# Side-chain changes in a minibinder against XisI

The target is the XisI protein from Cyanobacteriota: MDTRLRYQEIIKTILREHANFRNTIPDGYQSQILFDDERGGYLVLDIGWNENKYLHATPIHINLIGDKIWIQYDDTEEGVATDLLAAGVPKEDIVLGFRHPQVRQYTEFGTGLSGKDEGIVAESAVVRSA

The starting minibinder is: SNIKQFTEKEMEDNLMLAFAMYSQFKGEPFAPNDVLREKAQKIVERAKKDPEFKEALHEFGNKLLKLQEKSNSKEKFLKEYDEFMKLAN

Computed backbone of the complex, before any changes:
Amino acid sequence: MDTRLRYQEIIKTILREHANFRNTIPDGYQSQILFDDERGGYLVLDIGWNENKYLHATPIHINLIGDKIWIQYDDTEEGVATDLLAAGVPKEDIVLGFRHPQVRQYTEFGTGLSGKDEGIVAESAVVRSA
Amino acid sequence: SNIKQFTEKEMEDNLMLAFAMYSQFKGEPFAPNDVLREKAQKIVERAKKDPEFKEALHEFGNKLLKLQEKSNSKEKFLKEYDEFMKLAN
């Protein structure tokens, strides 16, 4: 099985388990999984009403970009990176996307750059609202 | 319980990670420089001479490595960072 297909199955298994657990909580919210294999997008989404409070939140957001698993958001107690490690994903293939590129070099995980580019931080020249 | 014990290099790396995360949460650019590295090295040197402080540094490192994985960790990180840095000063 190629690395991308294997990582997709690992990601889906982990996120299904999180959504299933979250759906056991009696808080009025529904946890959904949203998977897009073509674009490498994987979400757990919480939606619903608890009395007068509306929730629409994404506790887990993962992108599979090439052969790297980017954790874009993780509001879990145990940490999704821990789940990925336990499933056999090497540390260098996990990227903490919510950490600034300069911070990632001090984490135990990957920087998101190829090996020869580790000393070079890619900066976007595009400013959305400038 | 089983708190991971870190090597001297790992303790220094943990402190540099903590400094970097602190800068990120404050919205400041992180510039690893000789001043920060020397600060980390001084903390490690103290840990070599003070067993209670060494254990506190290991405990902080264990908490730090858990917190680095979670995007929603600012409040808990700042609390643990401030408590440890108060002890370290």
């Amino acid at each position: 099985m190629d690395t991308r297909l294997r990582y997709q199955e690992i990601i889906k298994t982990i996120l299904r388990e999180h959504a299933n657990f979250r759906n056991t909580i009696p808080d009025g919210y529904q946890s959904q999984i949203l998977f897009d294999d073509e674009r490498g997008g994987y979400l757990v989404l919480d939606i619903g009403w608890n009395e007068n409070k509306y929730l629409h939140a994404t506790p887990i957001h993962i992108n599979l970009i090439g052969d790297k698993i980017w954790i874009q958001y993780d509001d879990t107690e145990e940490g999704v990176a821990t789940d990925l490690l336990a499933a056999g994903v090497p540390k260098e293939d996990i990227v903490l996307g919510f950490r600034h590129p300069q911070v990632r070099q001090y984490t135990e995980f990957g920087t998101g750059l190829s090996g020869k580019d580790e000393g070079i931080v890619a900066e976007s020249a595009v400013v959305r609202s400038a | 319980s089983n708190i991971k014990q870190f090597t001297e290099k790992e303790m220094e790396d943990n402190l540099m990670l903590a400094f970097a995360m602190y800068s990120q949460f404050k919205g400041e650019p992180f510039a690893p420089n000789d001043v920060l590295r020397e600060k980390a090295q001084k903390i490690v040197e103290r840990a070599k001479k003070d067993p209670e402080f060494k254990e506190a540094l290991h405990e902080f490192g264990n908490k730090l490595l858990k917190l680095q994985e979670k995007s929603n960790s600012k409040e808990k990180f700042l609390k643990e960072y401030d408590e440890f840095m108060k002890l370290a000063n």

Every structure and binding outcome described here is a computational prediction, not a measurement.

## Step 1: Asn72 to Ile

Binder loop residue Asn72, which touches and hydrogen-bonds to target Asp75, becomes Ile. Computed against the baseline (the best design so far, here the starting one), the change is flat for binding and is not kept. Ile72 rests against target Tyr73 and Asp75, so added packing may offset the lost bond.

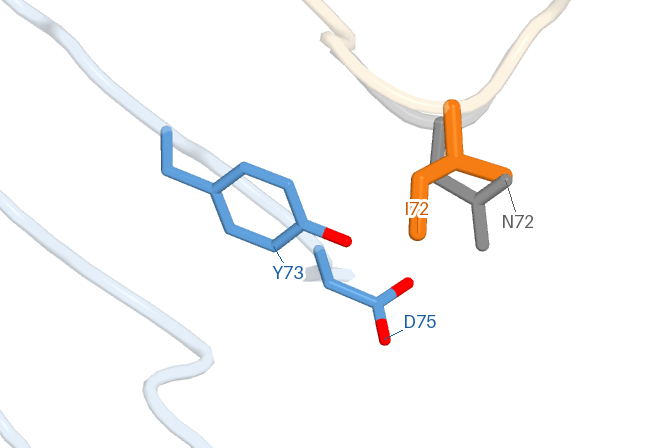
Asn72 (gray) to Ile (orange), with target Tyr73 and Asp75 in blue. Here and below, any dashes link polar atoms that lie close in one sampled model; the text follows the consensus of the predictions, so the two can differ.

## Step 2: Leu17 to Val

Leu17, in binder helix 1, lies against target Tyr106 and Thr107. Shortening it to Val seems to leave predicted complex formation unaffected, and Leu stays. Val17 reaches both residues, suggesting that a slightly smaller branched side chain suffices.

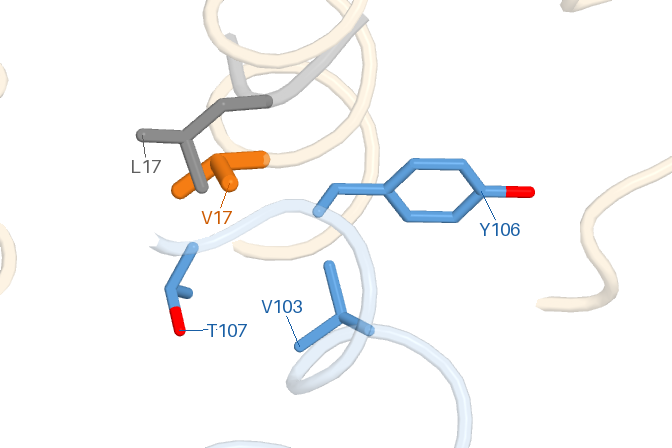
Leu17 to Val, with target Val103, Tyr106 and Thr107.

## Step 3: Gln68 to His

Gln68, in binder helix 3, hydrogen-bonds to target Glu108 and, through its backbone, to target Arg99. The prediction for His is a neutral change, so the baseline stands. His68 keeps the backbone bond and trades the Glu108 bond for contact with target Thr107, apparently an even exchange.

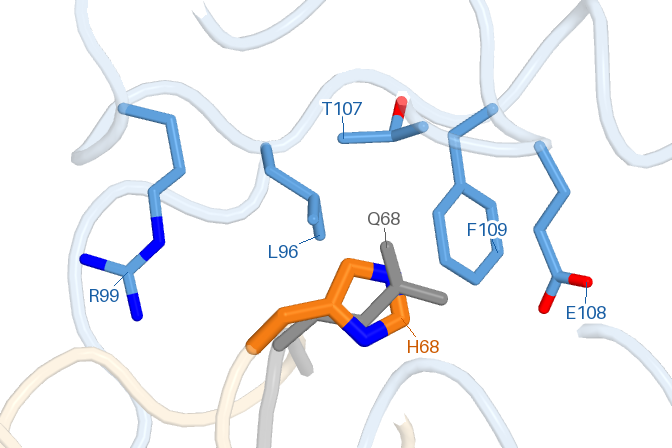
Gln68 to His, with target Arg99, Thr107 and Glu108.

## Step 4: Ala20 to Trp

Ala20, in binder helix 1, sits against target Val103. Replacing it with Trp is predicted to be detrimental to binding, and Ala stays. The variant cannot be placed reliably on the target, so its contacts are unknown. A plausible inference is that an indole ring cannot fit where a methyl group does.

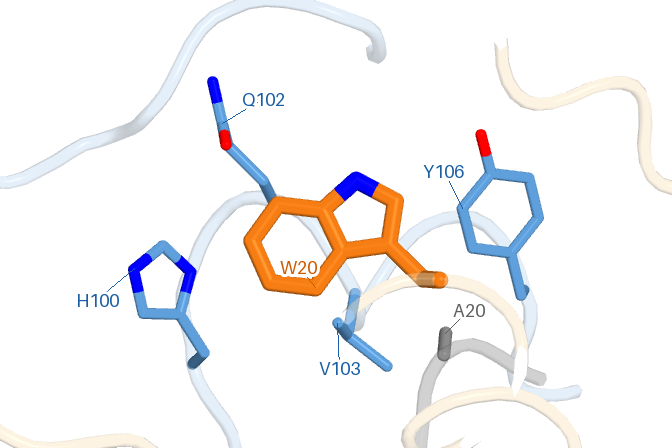
Ala20 to Trp, with target His100, Gln102, Val103 and Tyr106.

## Step 5: Asp13 to Arg

Asp13, in binder helix 1, makes no consistent contact with the target. With Arg here, the binder is expected to bind more avidly, and this variant becomes the baseline. Arg13 lies against target Tyr106 and forms a salt bridge with target Glu108, which loses its bond to binder Gln68. The longer, positive side chain probably suits this acidic neighbor better than a carboxylate does.

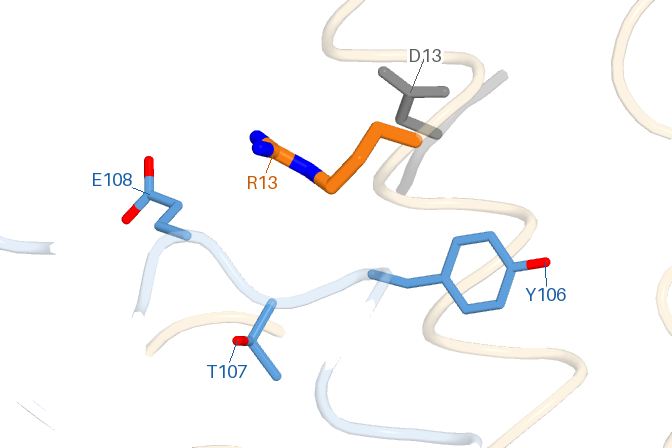
Asp13 to Arg, with target Tyr106, Thr107 and Glu108.

## Step 6: Met21 to Tyr

Met21, in binder helix 1, only grazes target Arg99 and Val103. Computed against the baseline, a change to Tyr is negative for binding and is dropped. Tyr21 packs against both residues and hydrogen-bonds to Arg99, so the contacts alone do not explain the loss. A rigid ring may be harder to accommodate than flexible Met.

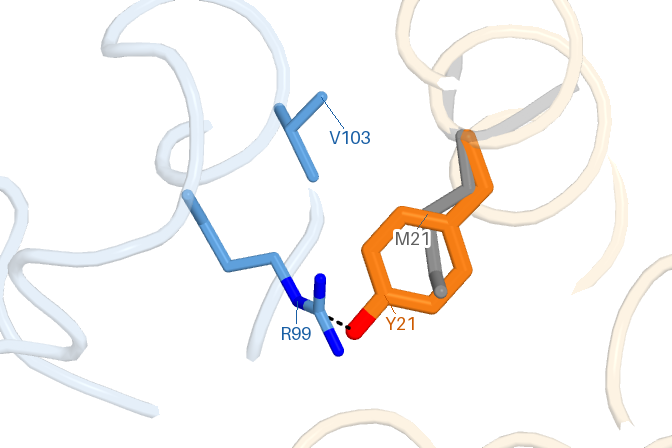
Met21 to Tyr, with target Arg99 and Val103.

## Step 7: Leu17 to Ala

Binder Leu17, now touching target Tyr106, becomes Ala. Relative to the baseline, this seems to strongly disfavor complex formation in the model, and Leu stays. Ala17 still touches Tyr106, but a methyl group presumably buries too little nonpolar surface, whereas Val, in an earlier baseline, supplies enough.

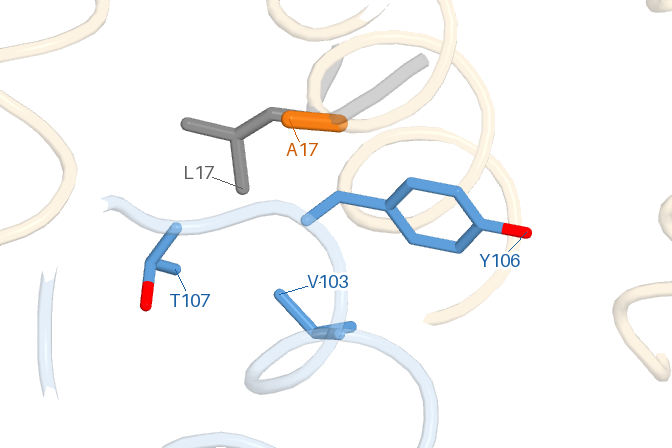
Leu17 to Ala, with target Val103, Tyr106 and Thr107.

## Step 8: Asn33 to Glu

Asn33, in binder helix 2, has no persistent partner on the target. The prediction for Glu is an improvement, and the change joins Arg13 in the baseline. Glu33 and binder Leu36 both now meet target Tyr106, while Arg13 adds packing against target Glu108. No new salt bridge appears, so the gain may come from enclosing the tyrosine more fully.

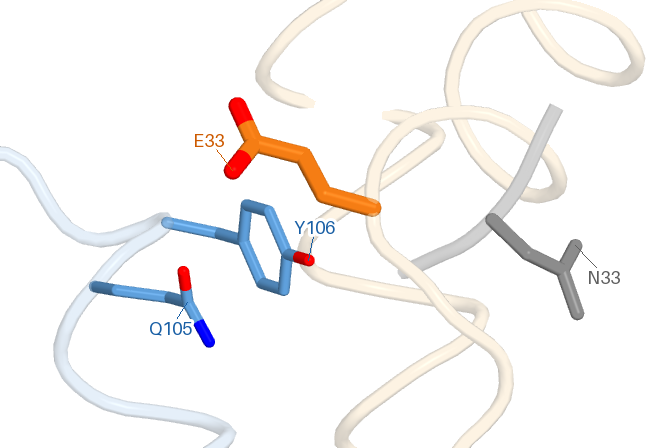
Asn33 to Glu, with the old binder laid onto the new pose beside target Gln105 and Tyr106.

## Step 9: Ser71 to Asn

Binder loop residue Ser71 nestles against target Tyr73 and Phe98, and both its backbone and side chain hydrogen-bond to the backbone of target Asp74. A change to Asn is predicted to harm binding, so Ser stays. Asn71 makes the same contacts, leaving the loss unexplained, although the smaller Ser may achieve them with less strain.

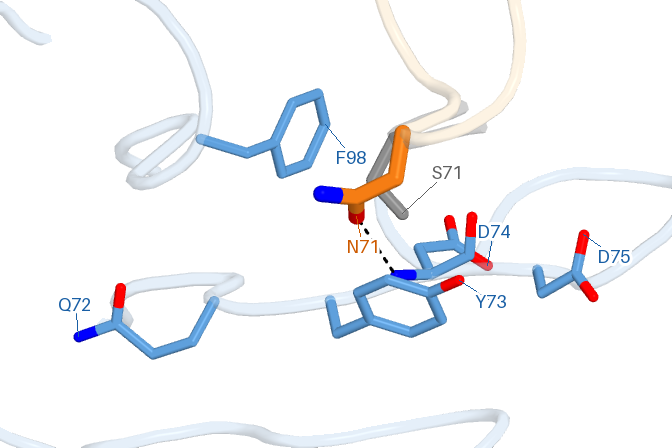
Ser71 to Asn, with target Tyr73, Asp74 and Phe98.

## Step 10: Leu17 to Phe

Binder Leu17, still resting on target Tyr106, becomes Phe. With this change, the binder is expected to bind far less avidly, and Leu stays. Phe17 touches target Val103, Tyr106 and Thr107, but binder Glu33 and Leu36 lose contact with Tyr106. The ring may push helix 2 away from the target. Together with Val and Ala, this suggests that the site favors a medium-sized aliphatic group.

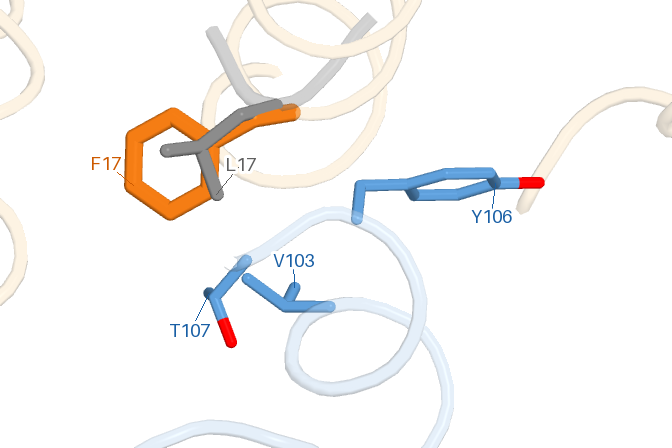
Leu17 to Phe, with target Val103, Tyr106 and Thr107.

## Step 11: Leu36 to Tyr

Leu36, in binder helix 2, contacts target Tyr106. Computed against the baseline, a change to Tyr is flat for binding and is not kept. Tyr36 preserves the contact, while binder Arg13 loses its own with Tyr106. The larger side chain may simply redistribute the packing.

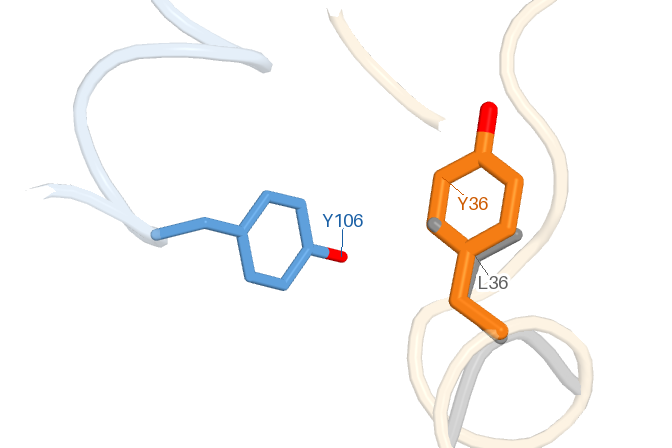
Leu36 to Tyr, with target Tyr106.

## Step 12: Met21 to Trp

Binder Met21, in light contact with target Arg99 and Val103, becomes Trp. Relative to the baseline, this is predicted to disfavor complex formation, and Met stays. Trp21 packs against both residues, but binder Ala20 loses Val103, and binder Gln24 loses its contact with Arg99 and its bond to the backbone of target Phe98. As with Tyr, an aromatic ring seems to fit poorly, here at its neighbors' expense.

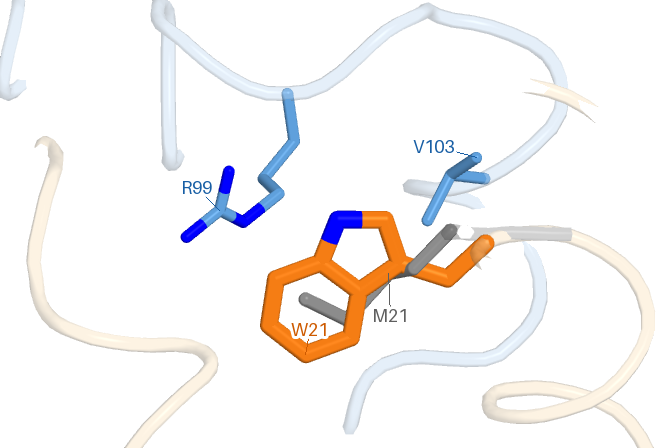
Met21 to Trp, with target Arg99 and Val103.

## Step 13: Leu36 to Phe

Binder Leu36, which leans on target Tyr106, becomes Phe. The predicted result is a neutral change, and the baseline stands. Phe36 keeps the same contact. Since neither aromatic residue surpasses Leu, this position probably gains little from a ring.

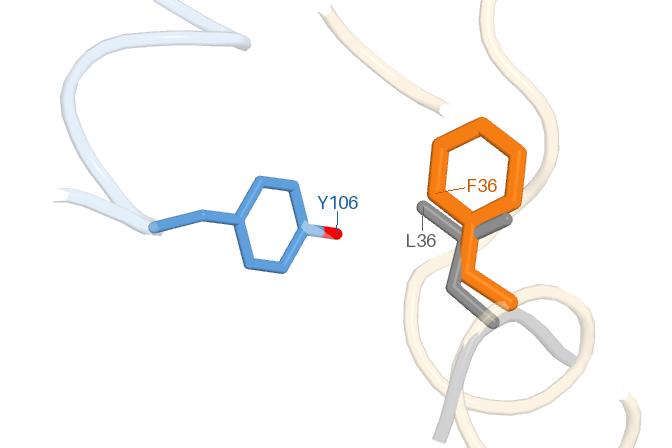
Leu36 to Phe, with target Tyr106.

## Step 14: Gln68 to Ala

Binder Gln68 now engages the target only through its backbone bond to Arg99. Trimming it to Ala is predicted to be neutral for binding, and Gln stays. Ala68 retains that bond. As the His variant also suggests, the side chain seems to matter little.

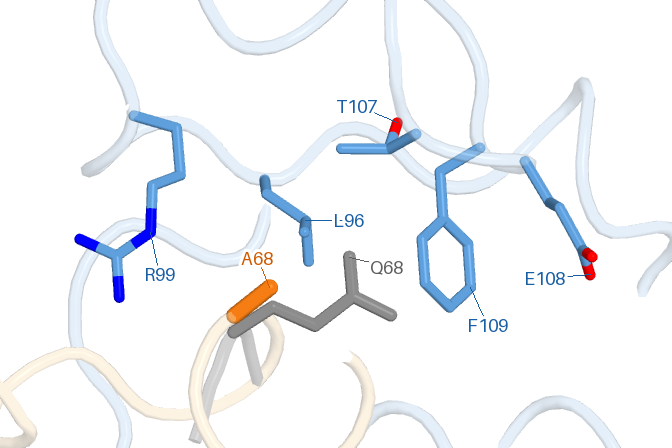
Gln68 to Ala, with target Arg99, Thr107 and Glu108.

## Step 15: Glu69 to Met

Glu69, in binder helix 3, lies against target Ala81 and Phe109 and hydrogen-bonds to target Thr82. With Met here, the modelled binder may well bind more avidly, and the change enters the baseline. Met69 keeps both packing contacts and gives up the hydrogen bond. These nonpolar neighbors probably suit Met better than a carboxylate, which is costly to remove from water.

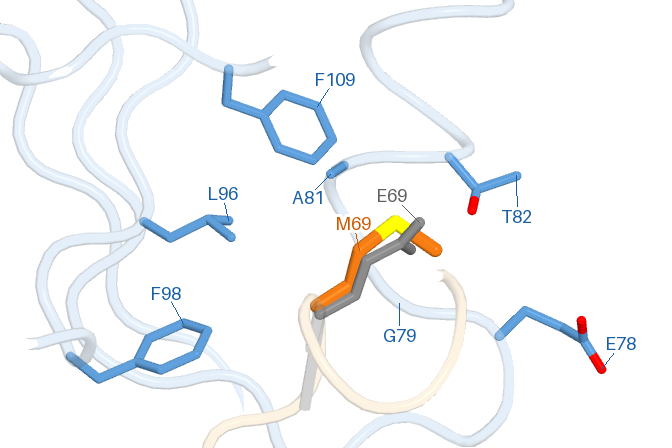
Glu69 to Met, with target Ala81, Thr82 and Phe109.

## Step 16: Met16 to Trp

Met16, in binder helix 1, touches target Tyr106. Computed against the baseline, a change to Trp is negative for binding and is dropped. Trp16 still meets Tyr106, but binder Glu33 no longer does, suggesting that the indole crowds out a useful neighbor.

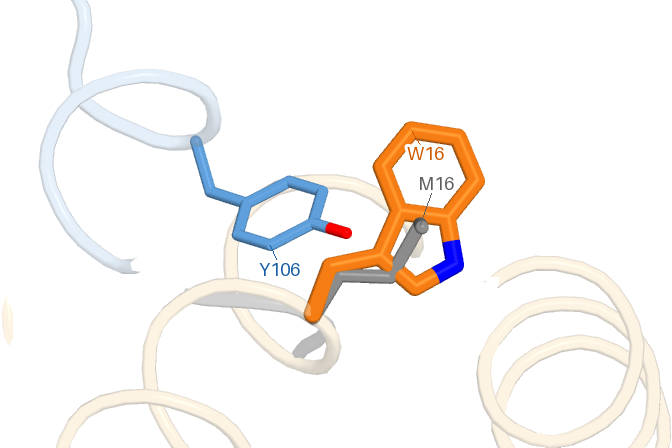
Met16 to Trp, with target Tyr106.

## The design with Asp13 to Arg, Asn33 to Glu and Glu69 to Met

The best design in the series carries these three changes. It ranks far above the start in predicted binding, and its interface is modelled with confidence.

Its sequence is: SNIKQFTEKEMERNLMLAFAMYSQFKGEPFAPEDVLREKAQKIVERAKKDPEFKEALHEFGNKLLKLQMKSNSKEKFLKEYDEFMKLAN

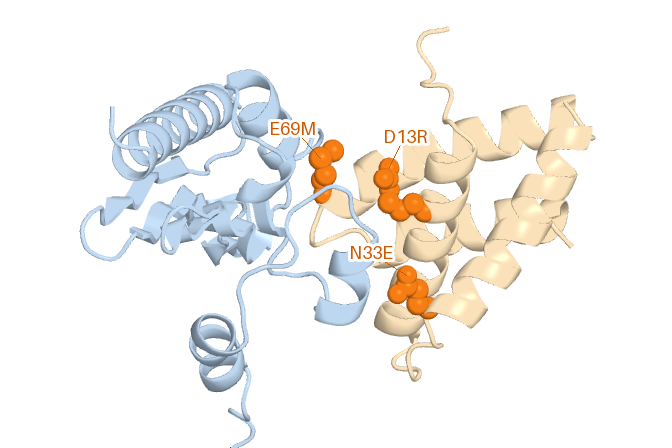
The final complex, with the target pale blue, the binder pale orange, and the changed side chains Arg13, Glu33 and Met69 as orange spheres.

## What XisI wants from a binder

The predictions favor surrounding target Tyr106 with binder Arg13, Met16, Leu17, Ala20, Glu33 and Leu36. Position 13 does well with a long, positive side chain that also reaches target Glu108, and position 33 with Glu over Asn. Position 17 is especially sensitive and prefers a medium-sized aliphatic residue, whereas position 36 accepts Leu, Phe or Tyr. Nearby, binder Gln24 and Phe30, neither of them varied, cover target His100 and Val103.

Along helix 3 and the following loop, the predictions favor nonpolar Met69 against target Ala81 and Phe109, and small Ser71 bonded to the backbone of target Asp74. The binder backbone at positions 67, 68 and 70, together with Ser73, holds target Arg99, while binder Lys66 pairs with target Glu78. Positions 68 and 72 tolerate the replacements tried.

The predictions argue against Ala or Phe at binder position 17, Asn at 71, and large aromatic rings at 16, 20 and 21, even where such a ring adds contacts of its own.